Biochemist: The target is the transcriptional repressor PaaX-like central Cas2-like domain-containing protein.

Target sequence: MKQKIILLLASGVVLGLTRSPRSYFKILKGVASEWKEIEKRRLYSIVKEFYQNRLVDFKEKEDGTVEIVLTKDGRKKALSFKIDEIKIKKPEKWDSKWRVVVFDIPEKKKAAREALRKKLKDLKFIELQKSVFINPYECEDEIDFIVEFFQIRPYVRYLRAEYFTNEEQLRIKFNLI

Starting minibinder: QPPNILFVFDVKGMSYKYLKEKIKLLLSMGINFRFVPDGEDPDDENSPAAKKLRKETEKILKELQ

Structure prediction before any mutation:
Amino acid sequence: MKQKIILLLASGVVLGLTRSPRSYFKILKGVASEWKEIEKRRLYSIVKEFYQNRLVDFKEKEDGTVEIVLTKDGRKKALSFKIDEIKIKKPEKWDSKWRVVVFDIPEKKKAAREALRKKLKDLKFIELQKSVFINPYECEDEIDFIVEFFQIRPYVRYLRAEYFTNEEQLRIKFNLI
Amino acid sequence: QPPNILFVFDVKGMSYKYLKEKIKLLLSMGINFRFVPDGEDPDDENSPAAKKLRKETEKILKELQ
């Protein structure tokens, strides 16, 4: 429940950052279905924990209402929960196009560069050459989320290619023959 | 007794269509809410962006009645 509350609070920012807001709305609708069963004391206890952990700010009004707003740290936490759930969906039929991620990330952002490399490998990208990664399946929304999470968007390009020289080796590696 | 909670949502670059879908979702959840433009002080309700967002929200709430 805690992750779902933070994801809901971050939804206004995430929906503005994605090209496919329908995927994020599916997650939020899952939150809504569970929300009807939450006890108000449990909700308030969770909110107090978020405040103690600096994930939210809250302000008590004269009428006893508590206003809750996500902090910068809470926004980061919400995005971290989403980043771990990212998976690339394998279609039933490959569209015969390649997706390429190319990046040139400065040394001062070395930690983000290495995190991107690790995430791309976890998503089953193959490194063609230094800082050039390839996958056969559509993943533009997933890459968009990753580059926003690591704050490296100016240094990363997403390409769609219809062929490569020697692509038969790639087809074998991805079982696409 | 637990207090009433009002959720303040930062919104960024959200189209009217998606703002409407978000409001529908929040209403279905029974959530008390208000919106603020991302990167602005939640207490600054008089900025041009805050006024525009409030007008759009009120328009959507009327459409959903």

Structural biologist: Every structure and effect on binding here is a prediction, presumably reasonable but not measured.

Biochemist: Would P2Q+N4L change how the binder holds the target?

Structural biologist: Yes, predicted binding is weaker. In the starting binder, Pro2 rests against target Lys40 and Arg41, and Asn4 pairs its backbone with target Val66. The variant cannot be placed reliably, so its contacts offer no explanation. The start remains the parent sequence, which only an improvement replaces.

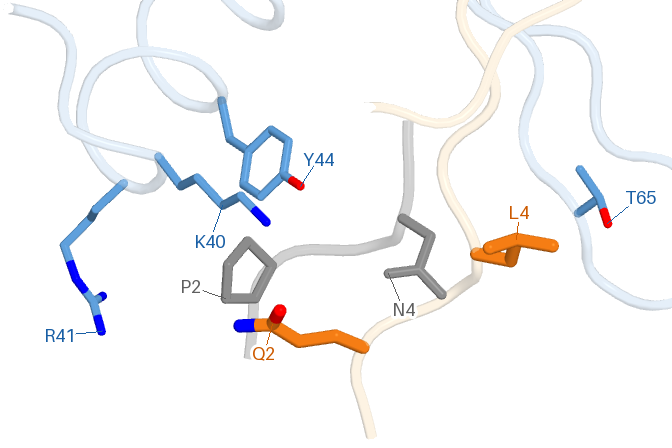
P2Q+N4L, with old side chains gray, new ones orange, and target Lys40, Arg41, Tyr44 and Thr65 blue. In every panel, a dashed line is a polar contact in that particular model; only those that persist from model to model count as bonds in the text.

Biochemist: Is V11T+K22F expected to increase affinity?

Structural biologist: Yes, an increase is expected, and both substitutions carry forward. In the binder's first helix, Lys22 hydrogen-bonds to target Ser11, whereas Phe22 nestles among target Ser11, Leu15, Phe25 and Leu28. Position 11 stays marginal. Covering that largely hydrophobic patch probably helps, though neither substitution is tested alone.

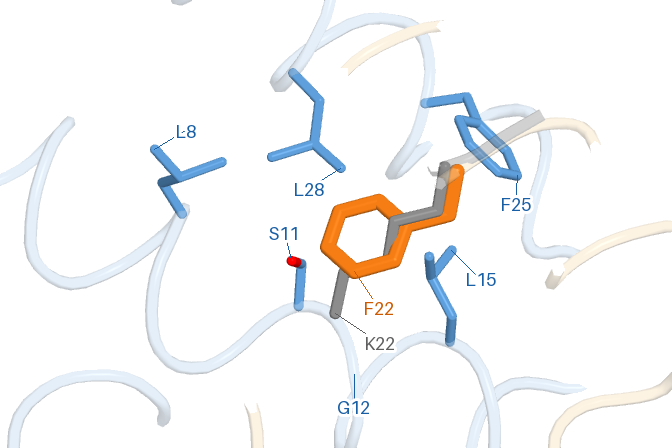
K22F beside target Ser11, Leu15, Phe25 and Leu28.

Biochemist: How does P3Q+M29V compare with the parent sequence?

Structural biologist: Its predicted affinity falls short. Gln3 gives up the proline's contacts with target Tyr44 and Val66, and binder Pro2 loses its hold too. Val29 still reaches target Ala32 and Trp35, so the loosened N-terminal loop is the likelier cause.

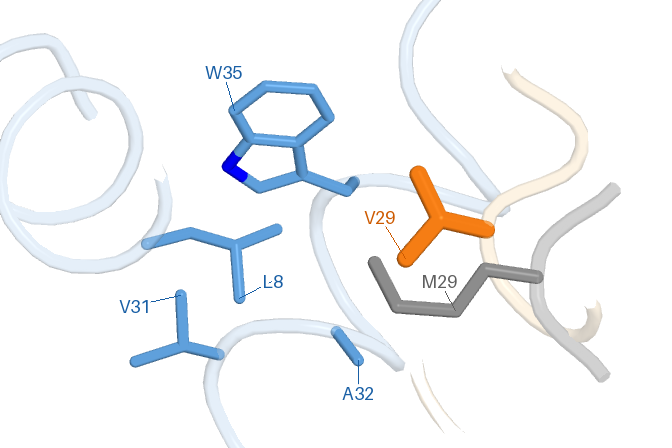
M29V beside target Ala32 and Trp35.

Biochemist: Does F9V help or hurt?

Structural biologist: It hurts predicted binding badly. Phe9, on the binder's first strand, lies against target Leu8 and Leu9, while valine only grazes target Gly12. It seems too short to reach the leucines.

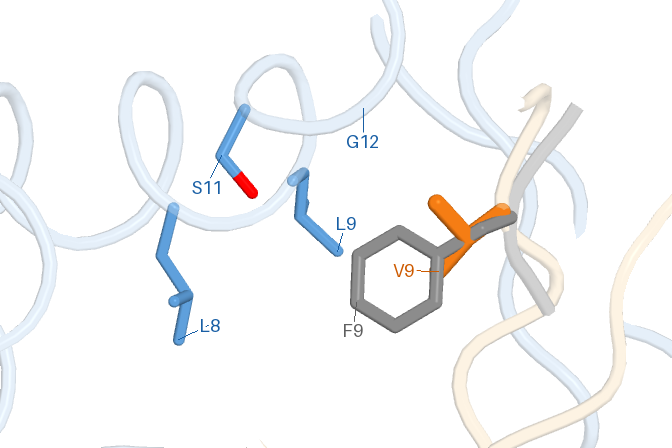
F9V beside target Leu8, Leu9 and Gly12.

Biochemist: Would F9L+M14F bind any differently?

Structural biologist: Yes, more weakly in the model. Binder Leu9 keeps target Leu9 but misses Leu8, while Phe14 meets target Gly12 and Leu15 just as methionine does. Lost bulk at position 9 is again the suspect, though Phe14 may contribute.

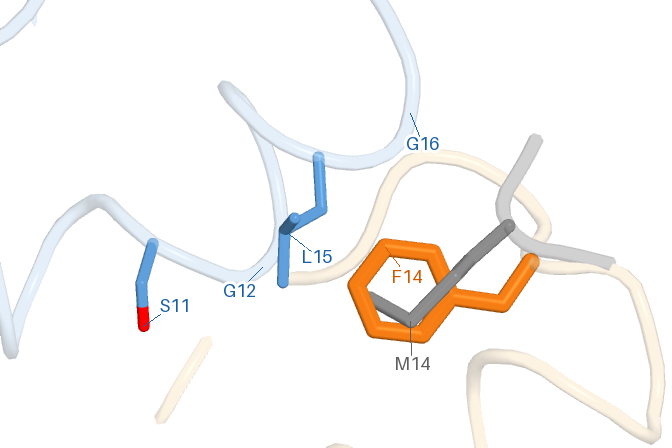
M14F beside target Gly12 and Leu15.

Biochemist: Is L6K+K12L expected to raise affinity?

Structural biologist: No, essentially no change is expected. Binder position 6 keeps its backbone hydrogen bonds to target Val66 and Ile68, which need no particular side chain. Leu12 keeps the backbone bond to target Gly12 and adds contact with Val13 and Leu17, without evident benefit.

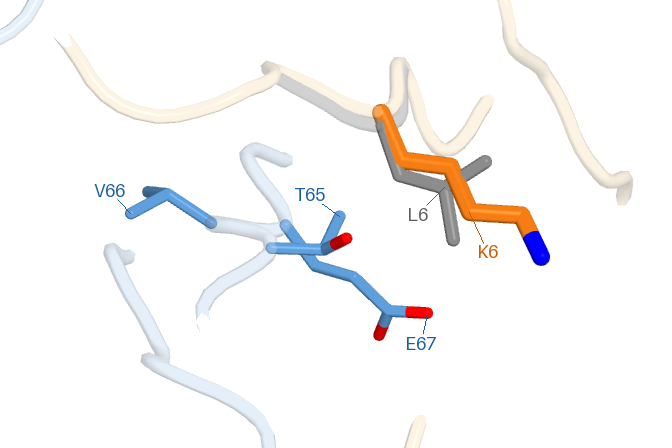
L6K beside target Thr65, Val66 and Glu67.

Biochemist: How does Q1R compare with the parent sequence?

Structural biologist: The two match closely in predicted affinity. At the binder's tip, neither glutamine nor arginine makes lasting contact with the target.

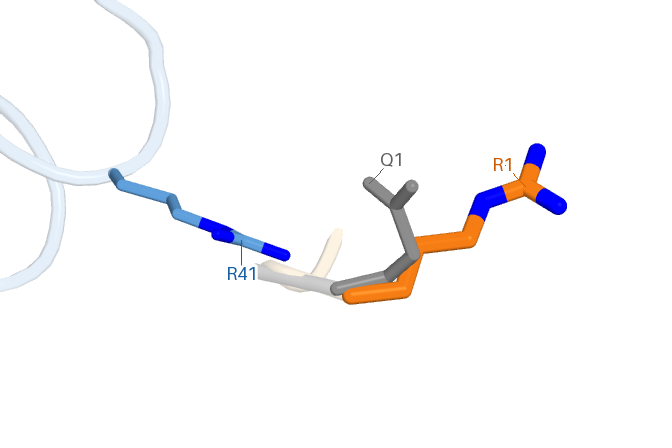
Q1R with target Arg41.

Biochemist: Does I5L+L6I help or hurt?

Structural biologist: Neither, by prediction. Binder Leu5 retains target Leu43 and Tyr44 but loses Ile68, while Ile6 preserves the strand pairing and adds target Thr65. Elsewhere, one salt bridge goes and another appears. Similar hydrophobic side chains seem acceptable here.

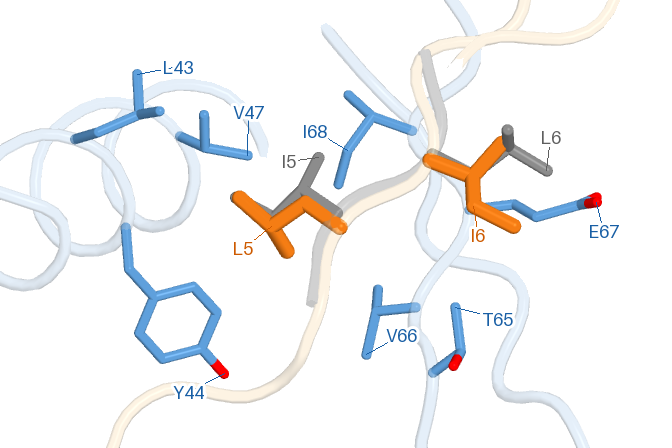
I5L+L6I beside target Leu43, Tyr44, Thr65 and Ile68.

Biochemist: Would I5A alter binding?

Structural biologist: Yes, it is predicted to weaken it. Binder Ile5 fits against target Leu43, Tyr44 and Ile68, whereas alanine merely brushes Val66 and Ile68. Binder Pro2 and Phe7 also lose contacts, suggesting that a sizeable side chain here steadies its neighbours.

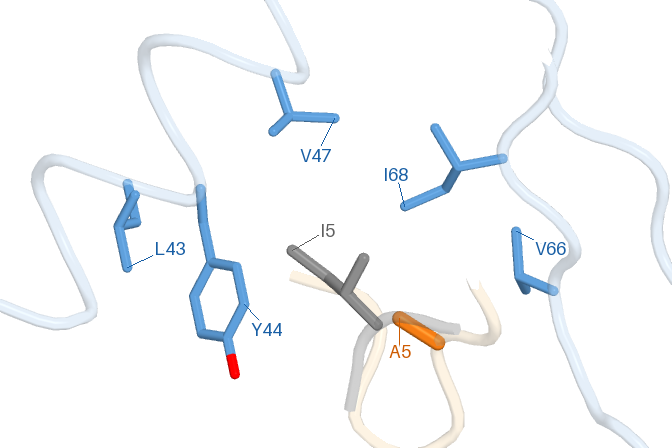
I5A beside target Leu43, Tyr44, Val66 and Ile68.

Biochemist: Is D10W expected to increase affinity?

Structural biologist: Yes, a gain is expected, and it joins the parent sequence. This strand position gives up a salt bridge to target Arg75 but keeps its backbone bond to Val13. Tryptophan leans on target Val69 and hydrogen-bonds to the Leu70 backbone. Its broad ring plausibly offers more than the charge pair does.

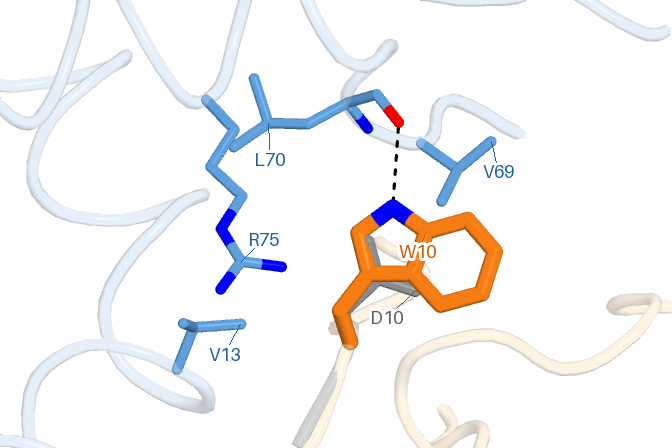
D10W beside target Val13, Val69, Leu70 and Arg75.

Biochemist: How does the L6V+F7N variant compare?

Structural biologist: It falls far short in predicted affinity. In the parent sequence, Leu6 pairs with the target strand and Phe7 sits among target Leu9, Trp35 and Ile68. The variant has no dependable bound arrangement. Polar asparagine probably suits that hydrophobic site poorly, but valine's share is unknown.

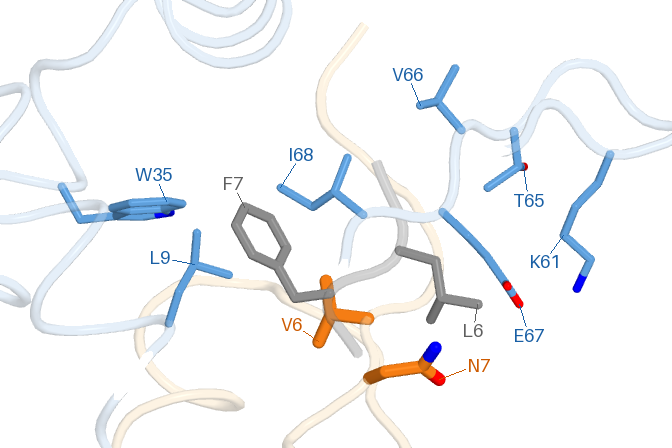
L6V+F7N laid onto the parent sequence's pose, beside target Leu9, Trp35, Glu67 and Ile68.

Biochemist: Does G13Y+E21D help or hurt?

Structural biologist: Neither, in the model. Binder loop position 13 only skims target Gly16, even as tyrosine, and the shorter Asp21 still reaches target Phe25.

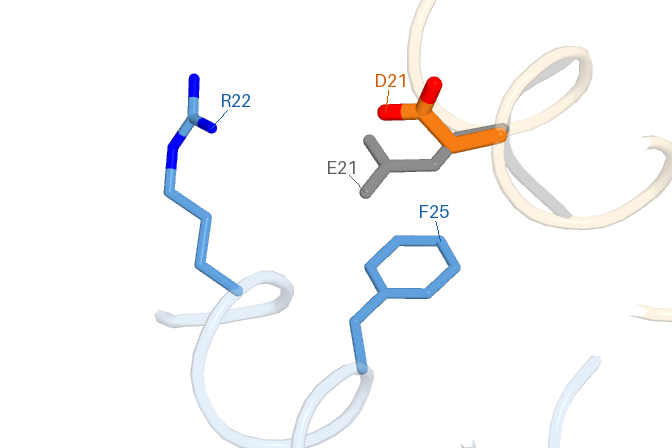
E21D beside target Arg22 and Phe25.

Biochemist: Would M14A+Y18Q bind differently from the parent sequence?

Structural biologist: Yes, weaker binding is predicted. Binder Met14 covers target Gly12 and Leu15, while alanine hardly reaches the surface. In the helix, Gln18 keeps target Pro21 but loses tyrosine's contact with Phe25. Both substitutions remove nonpolar surface, so either could be responsible.

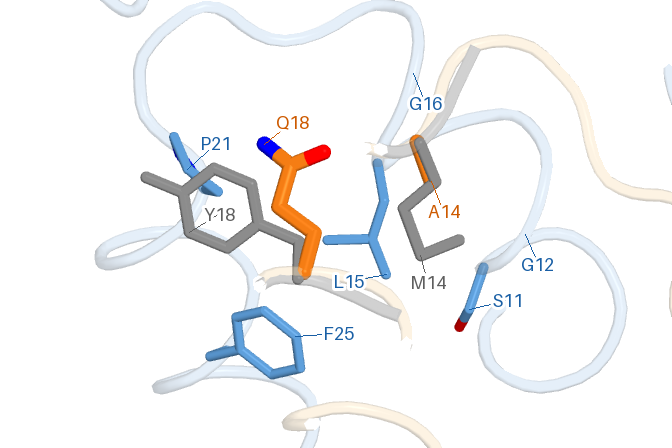
M14A+Y18Q beside target Gly12, Leu15, Pro21 and Phe25.

Biochemist: Is F7W+M29E expected to improve affinity?

Structural biologist: No, a decrease is expected. Binder Trp7 adds target Leu43 and Val47, but binder Ile5 loses Leu43, perhaps through crowding. Glu29 keeps only target Ala32, giving up methionine's contacts with Val31 and Trp35. A charge may be unwelcome there, though the two effects cannot be separated.

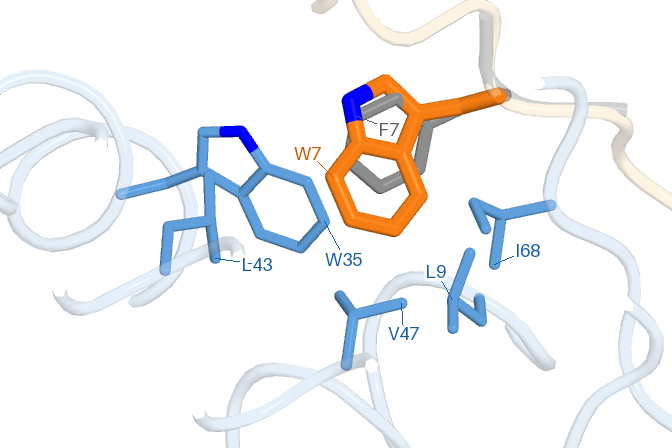
F7W beside target Leu9, Trp35, Leu43, Val47 and Ile68.

Biochemist: How does W10F+Y18I measure up to the parent sequence?

Structural biologist: It is a close match in computed affinity. Binder Phe10 keeps target Val69 without the hydrogen bond to Leu70, hinting that the ring matters more than that bond. Ile18, like tyrosine, touches target Pro21 and Phe25.

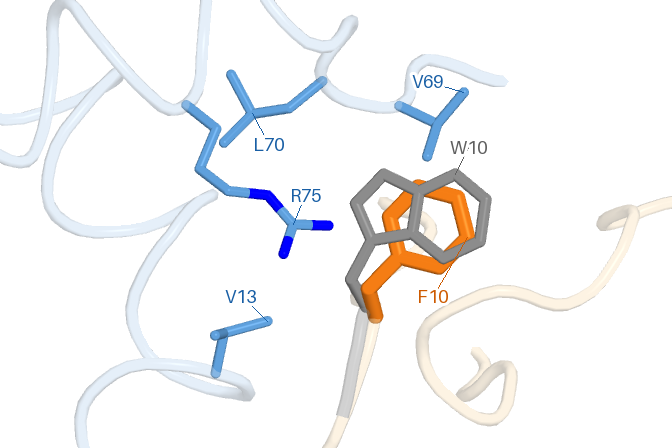
W10F beside target Val69 and Leu70.

Biochemist: Does Y18K+F22H help or hurt?

Structural biologist: It helps predicted binding, and both substitutions are kept. Binder Lys18 leaves target Phe25, retains Pro21, lies along Leu15, and hydrogen-bonds to the Leu15 and Thr18 backbones. Binder His22 gives up target Phe25 and Leu28 but stays against Ser11 and Leu15, hydrogen-bonding to the serine. Together, well-placed polar bonds seem to outweigh the lost hydrophobic contact.

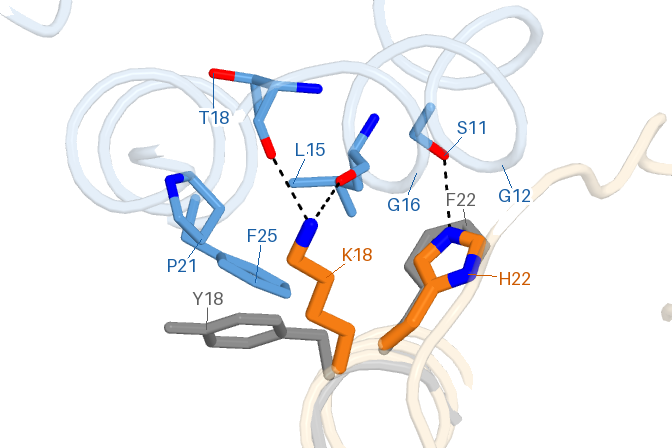
Y18K+F22H beside target Ser11, Leu15, Thr18, Pro21 and Phe25.

Biochemist: Would W10D+K18E change binding?

Structural biologist: Yes, it is modelled as far weaker. Binder Asp10 regains the salt bridge to target Arg75 but loses Val69 and Leu70. Glu18 keeps only target Pro21 and, unlike lysine, cannot donate hydrogen bonds to backbone carbonyls through its side chain. Both losses probably matter.

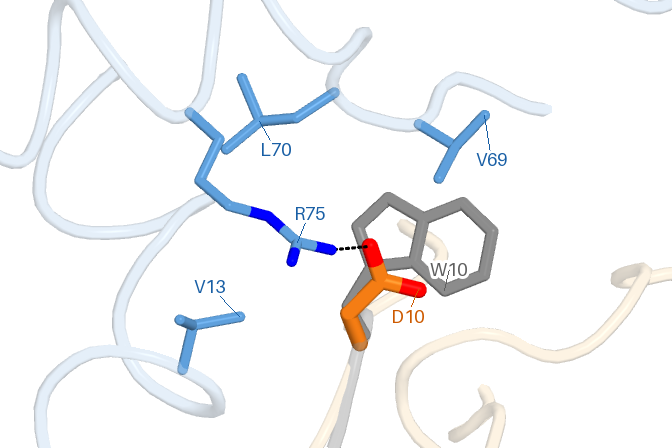
W10D beside target Val69, Leu70 and Arg75.

Biochemist: Which design is best overall?

Structural biologist: The one carrying D10W+V11T+Y18K+K22H relative to the start. It is predicted to bind far better, with a confidently modelled interface.

Final sequence: QPPNILFVFWTKGMSYKKLKEHIKLLLSMGINFRFVPDGEDPDDENSPAAKKLRKETEKILKELQ

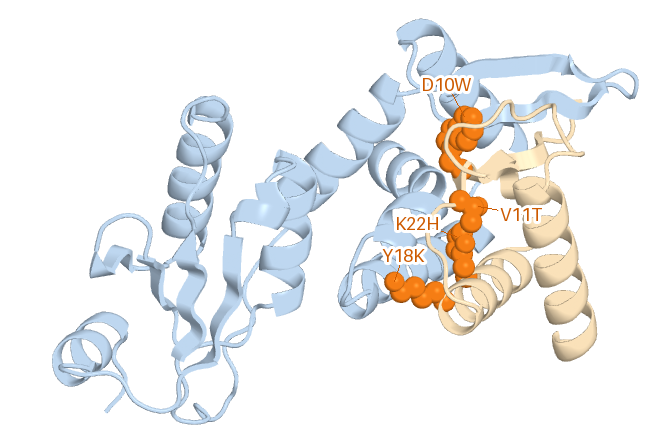
The final complex, with the target pale blue, the binder pale orange and the substituted side chains as orange spheres.

Biochemist: What does this target want from a binder?

Structural biologist: The predictions favor a strand whose backbone, at binder positions 4, 6 and 8, pairs with target Val66 and Ile68. Along it they favor substantial hydrophobic side chains: isoleucine or leucine at 5, phenylalanine at 7 and 9, and an aromatic ring at 10 against target Val69.

On the binder's helix, they favor Lys18 and His22 together, hydrogen-bonding to the target's backbone and Ser11, with Met29 against target Trp35. Binder Pro2, Pro3 and Met14 look worth keeping, although that evidence, as for Met29, comes from paired substitutions. Positions 1, 12, 13 and 21 tolerate the changes tried.

The predictions argue against shrinking binder positions 5 or 9 and against aspartate at 10. Less certainly, they also disfavor a small polar residue at 7 and negative charge at 18 or 29.